A phenylalanine on a strand of the target, flanked in sequence by an arginine and a glutamate, offers a binder both an aromatic ring to lean on and backbone to hydrogen-bond with. The target is a thioesterase domain-containing protein from Alphaproteobacteria, and the binder is a nanobody of 126 residues. All structures and outcomes here are computed predictions, not measurements.

Target sequence: MSSEYERLLRETAAAIPYLAFLGIRFETAGNELTGVLPYAPDLIGNPLIPALHGGVTAAFLEVTAITGLVWSGLRQGVIAVQAPVILPKTIDLTIDYLRPGTARDAFARARINRSGRRYASVHVEAWQDEPDRPFAQATGHFLMQRG

Starting nanobody: DVQLVESGGGLVQAGGSLRVSCAASGRALSSYDFGWFRQAPGKEREFVAAISWGRGNTYYADSVKGRFTISRDSAKNTVYLQMNSLKPEDTAVYYCAAIKPFFISSMFRAGEYDYWGQGTQVTVSS

The two are predicted to dock like this:
Amino acid sequence: MSSEYERLLRETAAAIPYLAFLGIRFETAGNELTGVLPYAPDLIGNPLIPALHGGVTAAFLEVTAITGLVWSGLRQGVIAVQAPVILPKTIDLTIDYLRPGTARDAFARARINRSGRRYASVHVEAWQDEPDRPFAQATGHFLMQRG
Amino acid sequence: DVQLVESGGGLVQAGGSLRVSCAASGRALSSYDFGWFRQAPGKEREFVAAISWGRGNTYYADSVKGRFTISRDSAKNTVYLQMNSLKPEDTAVYYCAAIKPFFISSMFRAGEYDYWGQGTQVTVSS
């Protein structure tokens, strides 16, 4: 029932203000969830390259990690399929800026390292050209909420 | 919860210009993205343009790129579609619609929009 999980995830997006503020969107392909950061000039932090602002990249990685964690939990039955869906809370996020993000759309994908009833560890990478050539990545730890 | 009212349609000569407006009202309007669709007689409603409210990213159907411009005025809660270089094939009822932003592909699909206006007729004479 992927459309039910997609609907629940979409309704959860209203609780993530940065999604609307930064214009962050998502796509699904089967069980895979991809974050999309459509380019806009206001997202540039270093105008000389130009390069995406590090804070924008961090927010994109965090939102993608949280959304990916909810997506995986809903599909695996770890998070109850009932509204409202309660978002994981960020404990920490450690970010590596591997190369400049350029003035183009960016994409991101989360991989769950560990996920339990109360605690999860997520790795998330952002890329622009090839998924295996990210410009930024993060490892985050999240407090899972029971609904 | 969202109400949409289009205005500004009318008759215009080919090559001319027209601006249609969509006045939005209701709660939490800033949490929506907005799209324009059009429907010619005997055809399905087709995507024309969309705008993400927060960042202002715009999206256009290939058939209108370079001729149409979508915009918004957040102070007036109004979405505009400026239509230039109009052609007879642009003749249609133009509908404004609102969607909660999440999946980017949903912006291009009429069936995924939550709220719709009643439409405004645009007729382009040759």

Residues are numbered sequentially along each chain, not by an antibody scheme. That phenylalanine is the target's Phe26, between Arg25 and Glu27. The nanobody's CDR3 runs along this strand and reaches the helix bearing target Glu6, Leu9, Arg10 and Ala13, while CDR2 lies near target Leu22 and Tyr39. Every edit is made to the nanobody, and each mutant is built on and compared with the running best, initially the starting design.

What happens with glutamate in place of Asp114, in CDR3?

Result: The edit is predicted to be tolerated, with no real change, and is not kept. Aspartate forms a salt bridge with target Arg10, which the longer glutamate only grazes, and binder Phe102 loses touch with target Leu19. Neither contact appears essential.

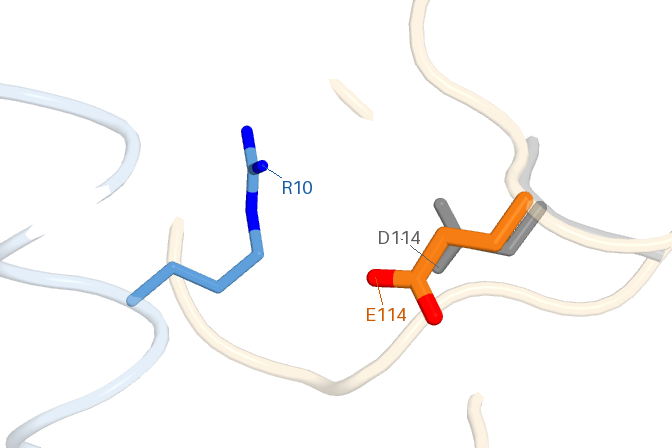
Glutamate in place of Asp114 near target Arg10, with the old side chain gray, the new one orange and target residues blue. Dashes in these pictures mark polar contacts in a single prediction; the text follows the consensus of the predictions, so the two can differ.

How does leucine fare in place of Phe102, also in CDR3?

Result: This is predicted to be harmful. Leucine keeps the backbone hydrogen bond to target Phe26 and the packing against Leu9, Arg10, Ala13 and Phe26, but misses Leu19. Binder Ser105 also loses its side-chain bond to target Glu27. Despite new packing nearby, the smaller side chain probably fills this largely hydrophobic pocket less well.

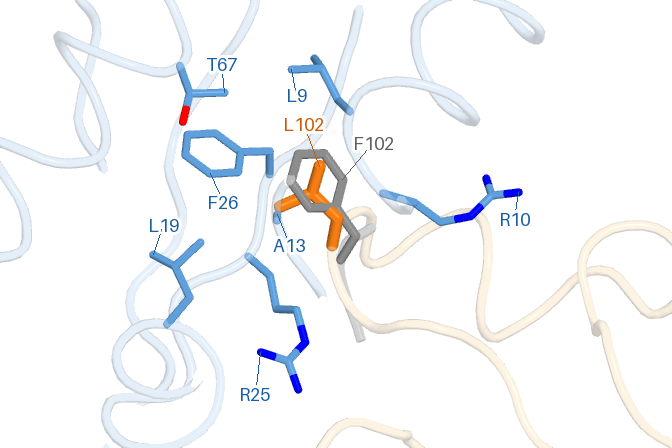
Leucine in place of Phe102, with target Leu9, Arg10, Ala13, Leu19 and Phe26.

What about asparagine in place of Phe103 together with isoleucine in place of Ser105?

Result: The pair is predicted to be severely damaging, leaving no reliable placement for the nanobody. The edits remove a ring that rests on target Glu6 and Phe26 and a hydroxyl that bonds to target Glu27. Either loss could be responsible.

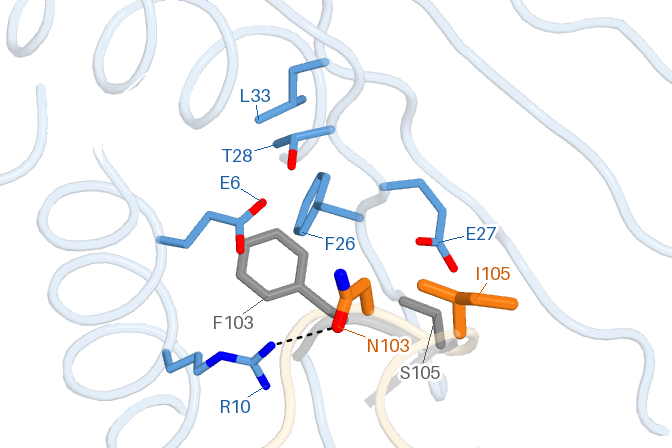
Asparagine in place of Phe103 and isoleucine in place of Ser105, with target Glu6, Phe26 and Glu27.

What follows from glutamine in place of Ser52, in CDR2, plus tyrosine in place of Phe103?

Result: The combination is predicted to be harmless but no better, and is set aside. Where serine hardly meets target Arg25, glutamine lies against it and bonds to the Gly23 backbone. Tyrosine retains the contacts with target Glu6 and Phe26 and adds Glu27 and Thr28. Extra contacts need not make a better design.

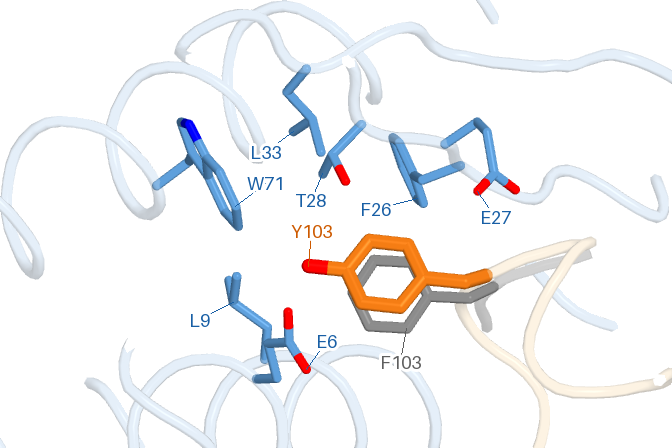
Tyrosine in place of Phe103, with target Glu6, Phe26, Glu27 and Thr28.

What does serine do in place of Tyr59, in CDR2?

Result: The edit is predicted to be damaging. Tyrosine only brushes target Pro38, and serine has no consistent target contact. So small a difference does not explain the outcome, though the ring might help support its own loop.

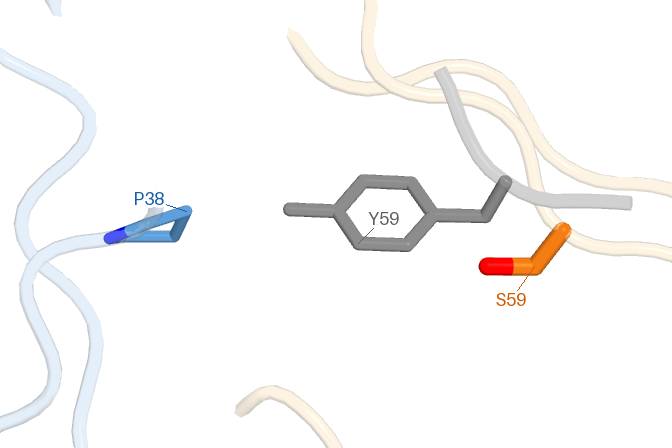
Serine in place of Tyr59, with target Pro38.

Staying in CDR2, what comes of alanine in place of Gly54 and leucine in place of Arg55?

Result: Together they are predicted to be advantageous, and this mutant becomes the running best. Alanine, like glycine, just skims target Ala20 and Phe21. Leucine gives up arginine's salt bridge with target Asp42, keeps the contact with Leu22 and adds Ala40. This patch may prefer a nonpolar partner, but neither edit can take the credit alone.

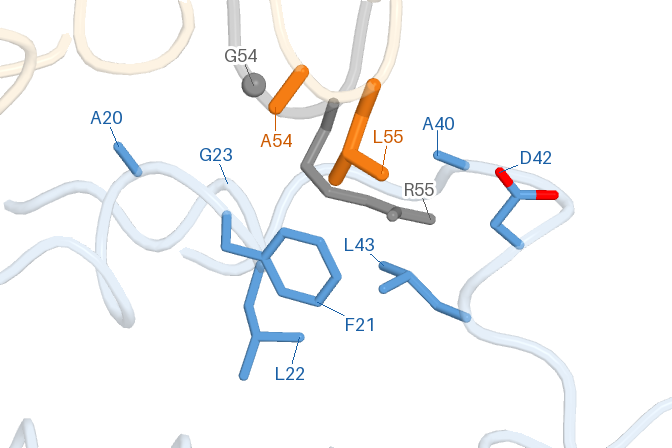
Alanine in place of Gly54 and leucine in place of Arg55, with target Ala20, Phe21, Leu22, Ala40 and Asp42.

How does the same loop take phenylalanine in place of Asn57?

Result: This edit is predicted to be helpful and joins the running best. Asparagine's hydrogen bond to the backbone of target Tyr39 gives way to a ring lying against target Gly23, Arg25 and Pro38. Covering that surface is probably worth more than a polar bond that water can also supply.

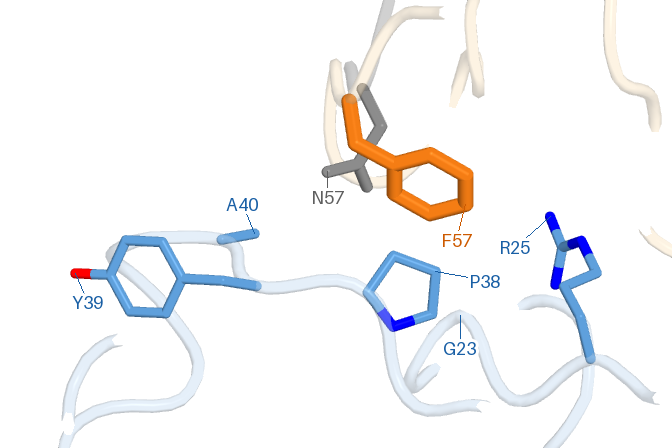
Phenylalanine in place of Asn57, with target Gly23, Arg25, Pro38 and Tyr39.

What if aspartate stands in place of Phe103?

Result: A very harmful effect is predicted, and the complex has no dependable arrangement. The ring had covered target Glu6, Leu9 and Phe26. Aspartate offers little nonpolar surface, and its charge may be repelled by target Glu6 and Glu27.

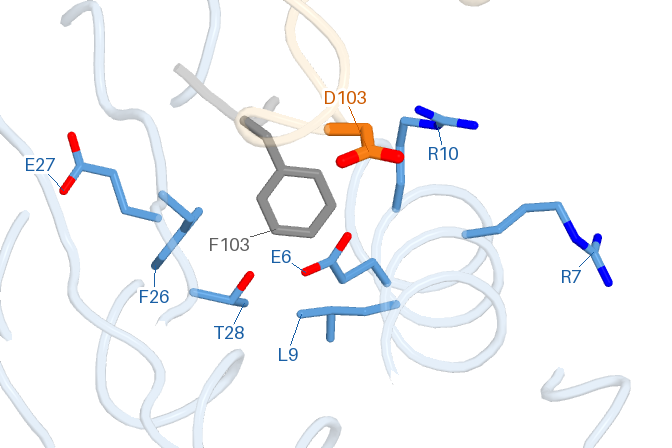
Aspartate in place of Phe103, overlaid on the earlier design's pose, with target Glu6, Leu9, Phe26 and Glu27.

And arginine in place of Phe57?

Result: It is predicted to be highly damaging. Arginine still touches target Pro38, bonds to the Tyr39 backbone and forms a salt bridge with the target's Asp105, but no longer lies against Gly23 or Arg25. The polar gains apparently cannot replace the ring's fit.

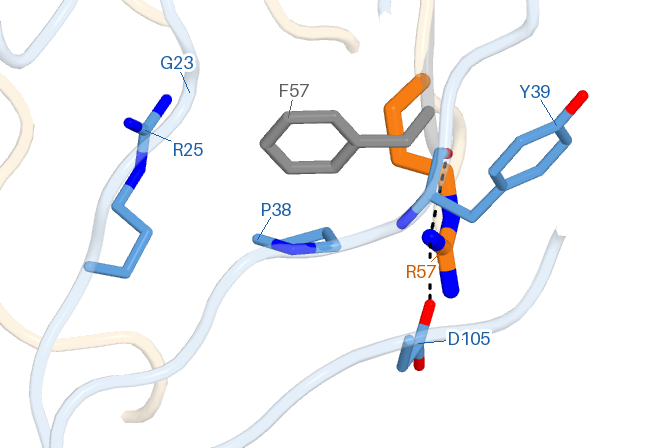
Arginine in place of Phe57, with target Gly23, Arg25, Pro38, Tyr39 and Asp105.

What is the effect of arginine in place of Tyr59 along with glycine in place of Phe102?

Result: This mutant's edits are predicted to be strongly harmful. Arginine trades a faint contact with target Pro38 for a salt bridge with target Asp105. Glycine preserves the backbone bond to target Phe26 but loses all the ring's packing. The emptied pocket is a likely cause, although losing Tyr59 was also costly on its own.

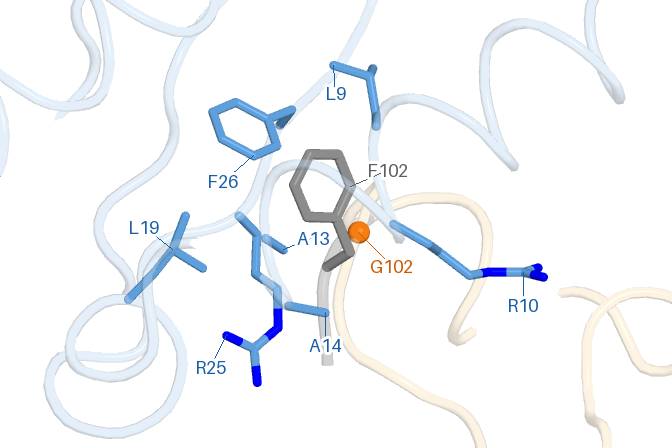
Glycine in place of Phe102, with target Leu9, Arg10, Ala13, Ala14, Leu19 and Phe26.

How does CDR3 respond to leucine in place of Ile104?

Result: The edit is predicted to be advantageous and is carried forward. Leucine keeps the packing on target Arg25 and Glu27 and the backbone bond to Phe26. It lets go of target Val36, and binder Phe57 leaves Arg25, but leucine's backbone now bonds to Glu27. Moving the branch point away from the backbone may let the loop settle against the strand.

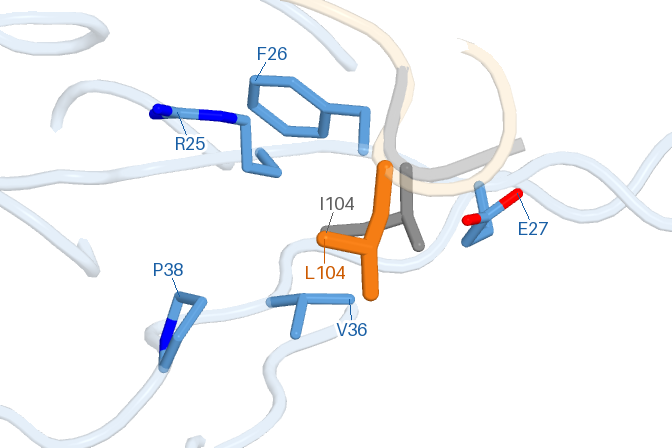
Leucine in place of Ile104, with target Arg25, Phe26, Glu27 and Val36.

What about asparagine in place of Ser52 with isoleucine in place of Phe102?

Result: The two are predicted to be very damaging, and the nanobody shifts position. Asparagine, like serine, scarcely reaches target Arg25. Isoleucine holds the backbone bond and stays against target Leu9, Arg10 and Ala13, but loses the packing on Leu19, Phe26 and Thr67. An underfilled pocket is again plausible, though the edits are not separated.

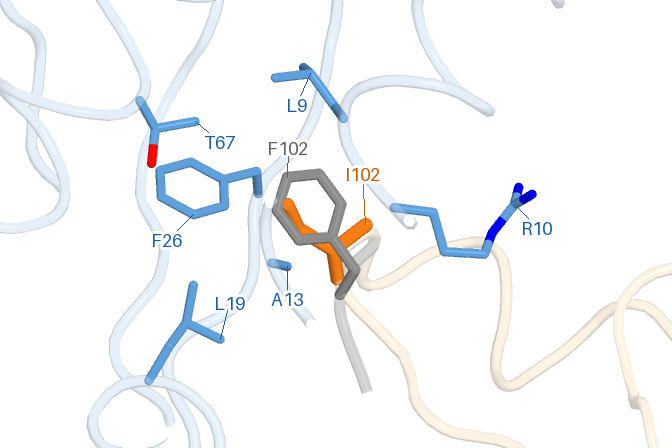
Isoleucine in place of Phe102, with target Leu9, Arg10, Ala13, Leu19, Phe26 and Thr67.

What happens with isoleucine in place of Leu55 and proline in place of Phe103?

Result: Severe harm is predicted, with no trustworthy binding position. Leu55 had nestled among target Leu22, Gly23, Ala40 and Leu43, where isoleucine may fit differently. Proline removes the ring from target Glu6 and Phe26 and could distort CDR3. The blame cannot be divided.

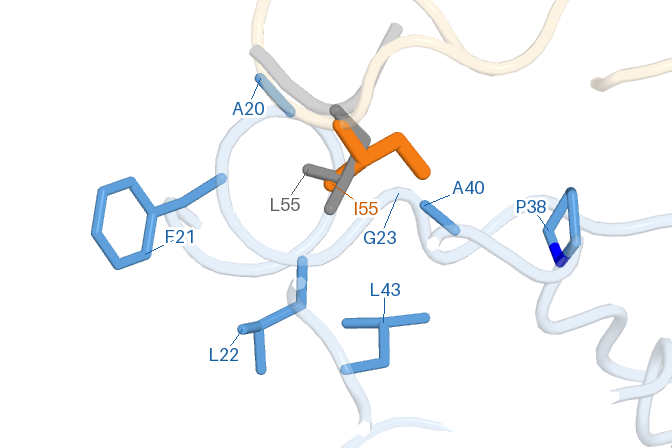
Isoleucine in place of Leu55, overlaid on the earlier design's pose, with target Leu22, Gly23, Ala40 and Leu43.

What does isoleucine do in place of Phe103?

Result: This is predicted to be harmful. Isoleucine touches target Phe26 and Glu27 but not Glu6, and binder Leu55, Pro101 and Leu104 each lose some packing. Being hydrophobic seems insufficient here without a ring's reach.

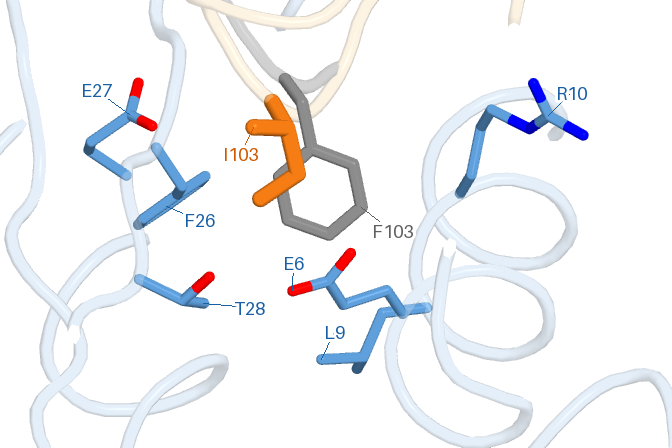
Isoleucine in place of Phe103, with target Glu6, Phe26 and Glu27.

How does tyrosine fare in place of Phe103, this time alone?

Result: It is predicted to be tolerated, with about the same outcome, so phenylalanine stays. Tyrosine keeps the packing on target Glu6 and Phe26, adds Arg10 and bonds to the Glu6 backbone. The ring appears to matter and the hydroxyl to be optional.

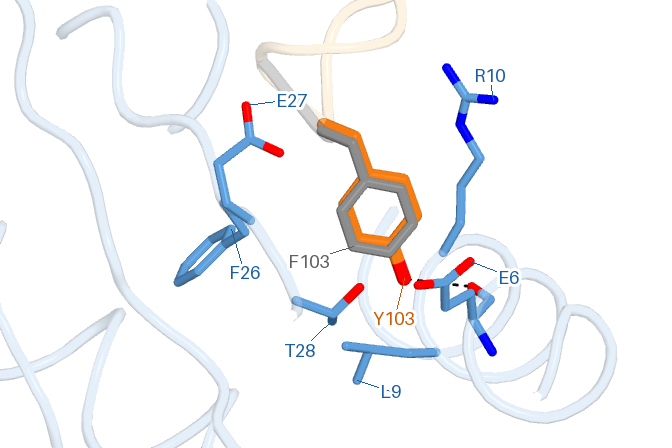
Tyrosine in place of Phe103, with target Glu6, Arg10 and Phe26.

What comes of glycine in place of Ser30, in CDR1, with proline in place of Leu104?

Result: The pair is predicted to be extremely damaging, and no convincing complex emerges. Ser30 only grazes target Ala20, whereas Leu104 bonds through its backbone to target Phe26 and Glu27. Proline lacks a backbone NH, making it the likelier but unproven cause.

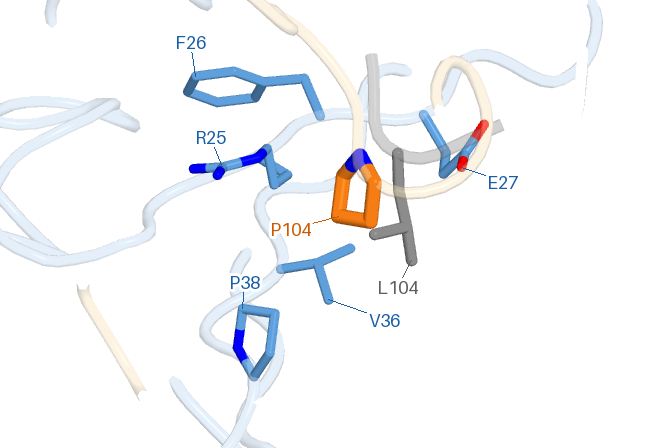
Proline in place of Leu104, overlaid on the earlier design's pose, with target Arg25, Phe26 and Glu27.

What about tyrosine in place of Phe57?

Result: The edit is predicted to be very harmful. Tyrosine leaves target Gly23, packing against Pro38, Tyr39 and Ala40 and bonding to their backbone, while binder Leu55 loses target Gly23 and Leu43. Satisfying the hydroxyl may pull CDR2 from its better seat.

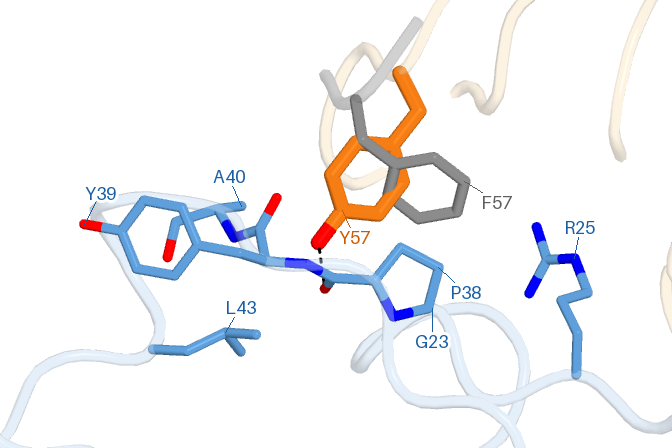
Tyrosine in place of Phe57, with target Gly23, Pro38, Tyr39, Ala40 and Leu43.

What if phenylalanine stands in place of Leu104?

Result: Heavy damage is predicted, and the nanobody's placement becomes uncertain. Leucine fits against target Arg25 and Glu27 with its backbone bonded to the strand. A rigid ring may be too bulky to allow that approach.

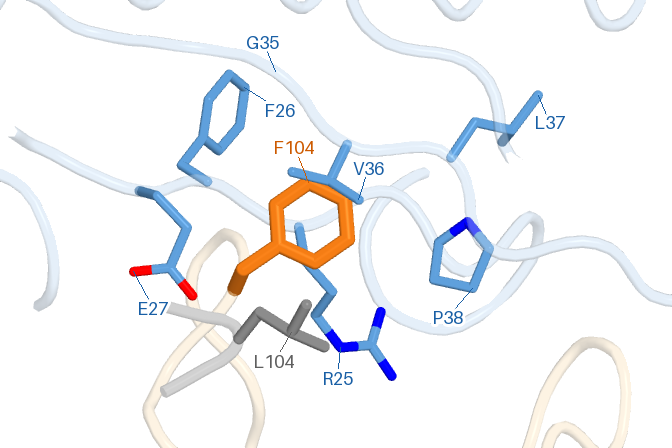
Phenylalanine in place of Leu104, overlaid on the earlier design's pose, with target Arg25, Phe26 and Glu27.

The best design overall carries alanine in place of Gly54, leucine in place of Arg55, phenylalanine in place of Asn57 and leucine in place of Ile104. It is predicted to be far better than the start, with a confidently modelled interface.

Final nanobody: DVQLVESGGGLVQAGGSLRVSCAASGRALSSYDFGWFRQAPGKEREFVAAISWALGFTYYADSVKGRFTISRDSAKNTVYLQMNSLKPEDTAVYYCAAIKPFFLSSMFRAGEYDYWGQGTQVTVSS

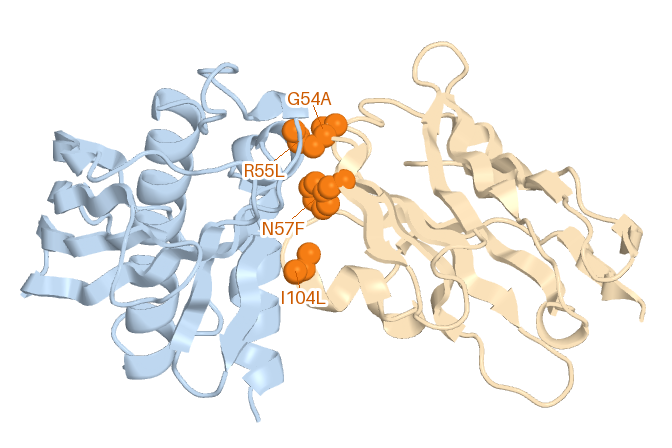
The whole final complex, with the target pale blue, the binder pale orange and side chains that differ from the start as orange spheres.

The predictions favor a CDR3 whose backbone pairs with target Phe26 and Glu27. On the binder, they favor phenylalanine at 102 to fill the pocket by target Leu9, Ala13 and Leu19, phenylalanine or tyrosine at 103 across target Glu6 and Phe26, and leucine at 104. In CDR2 they favor Ala54 and Leu55 as a pair beside target Phe21 and Leu22, phenylalanine at 57 against target Gly23 and Pro38, and keeping Tyr59. Binder Asp33, Ser105 and Glu112 supply polar contacts to target Arg25, Glu27 and Arg10 respectively, though none is tested alone.

The predictions argue against smaller side chains at binder position 102, nonaromatic ones at 103, a bulky ring at 104, arginine or tyrosine at 57, and probably proline where CDR3 meets the strand. Across these mutants, well-fitted nonpolar side chains and intact backbone pairing appear to count for more than added salt bridges or side-chain hydrogen bonds.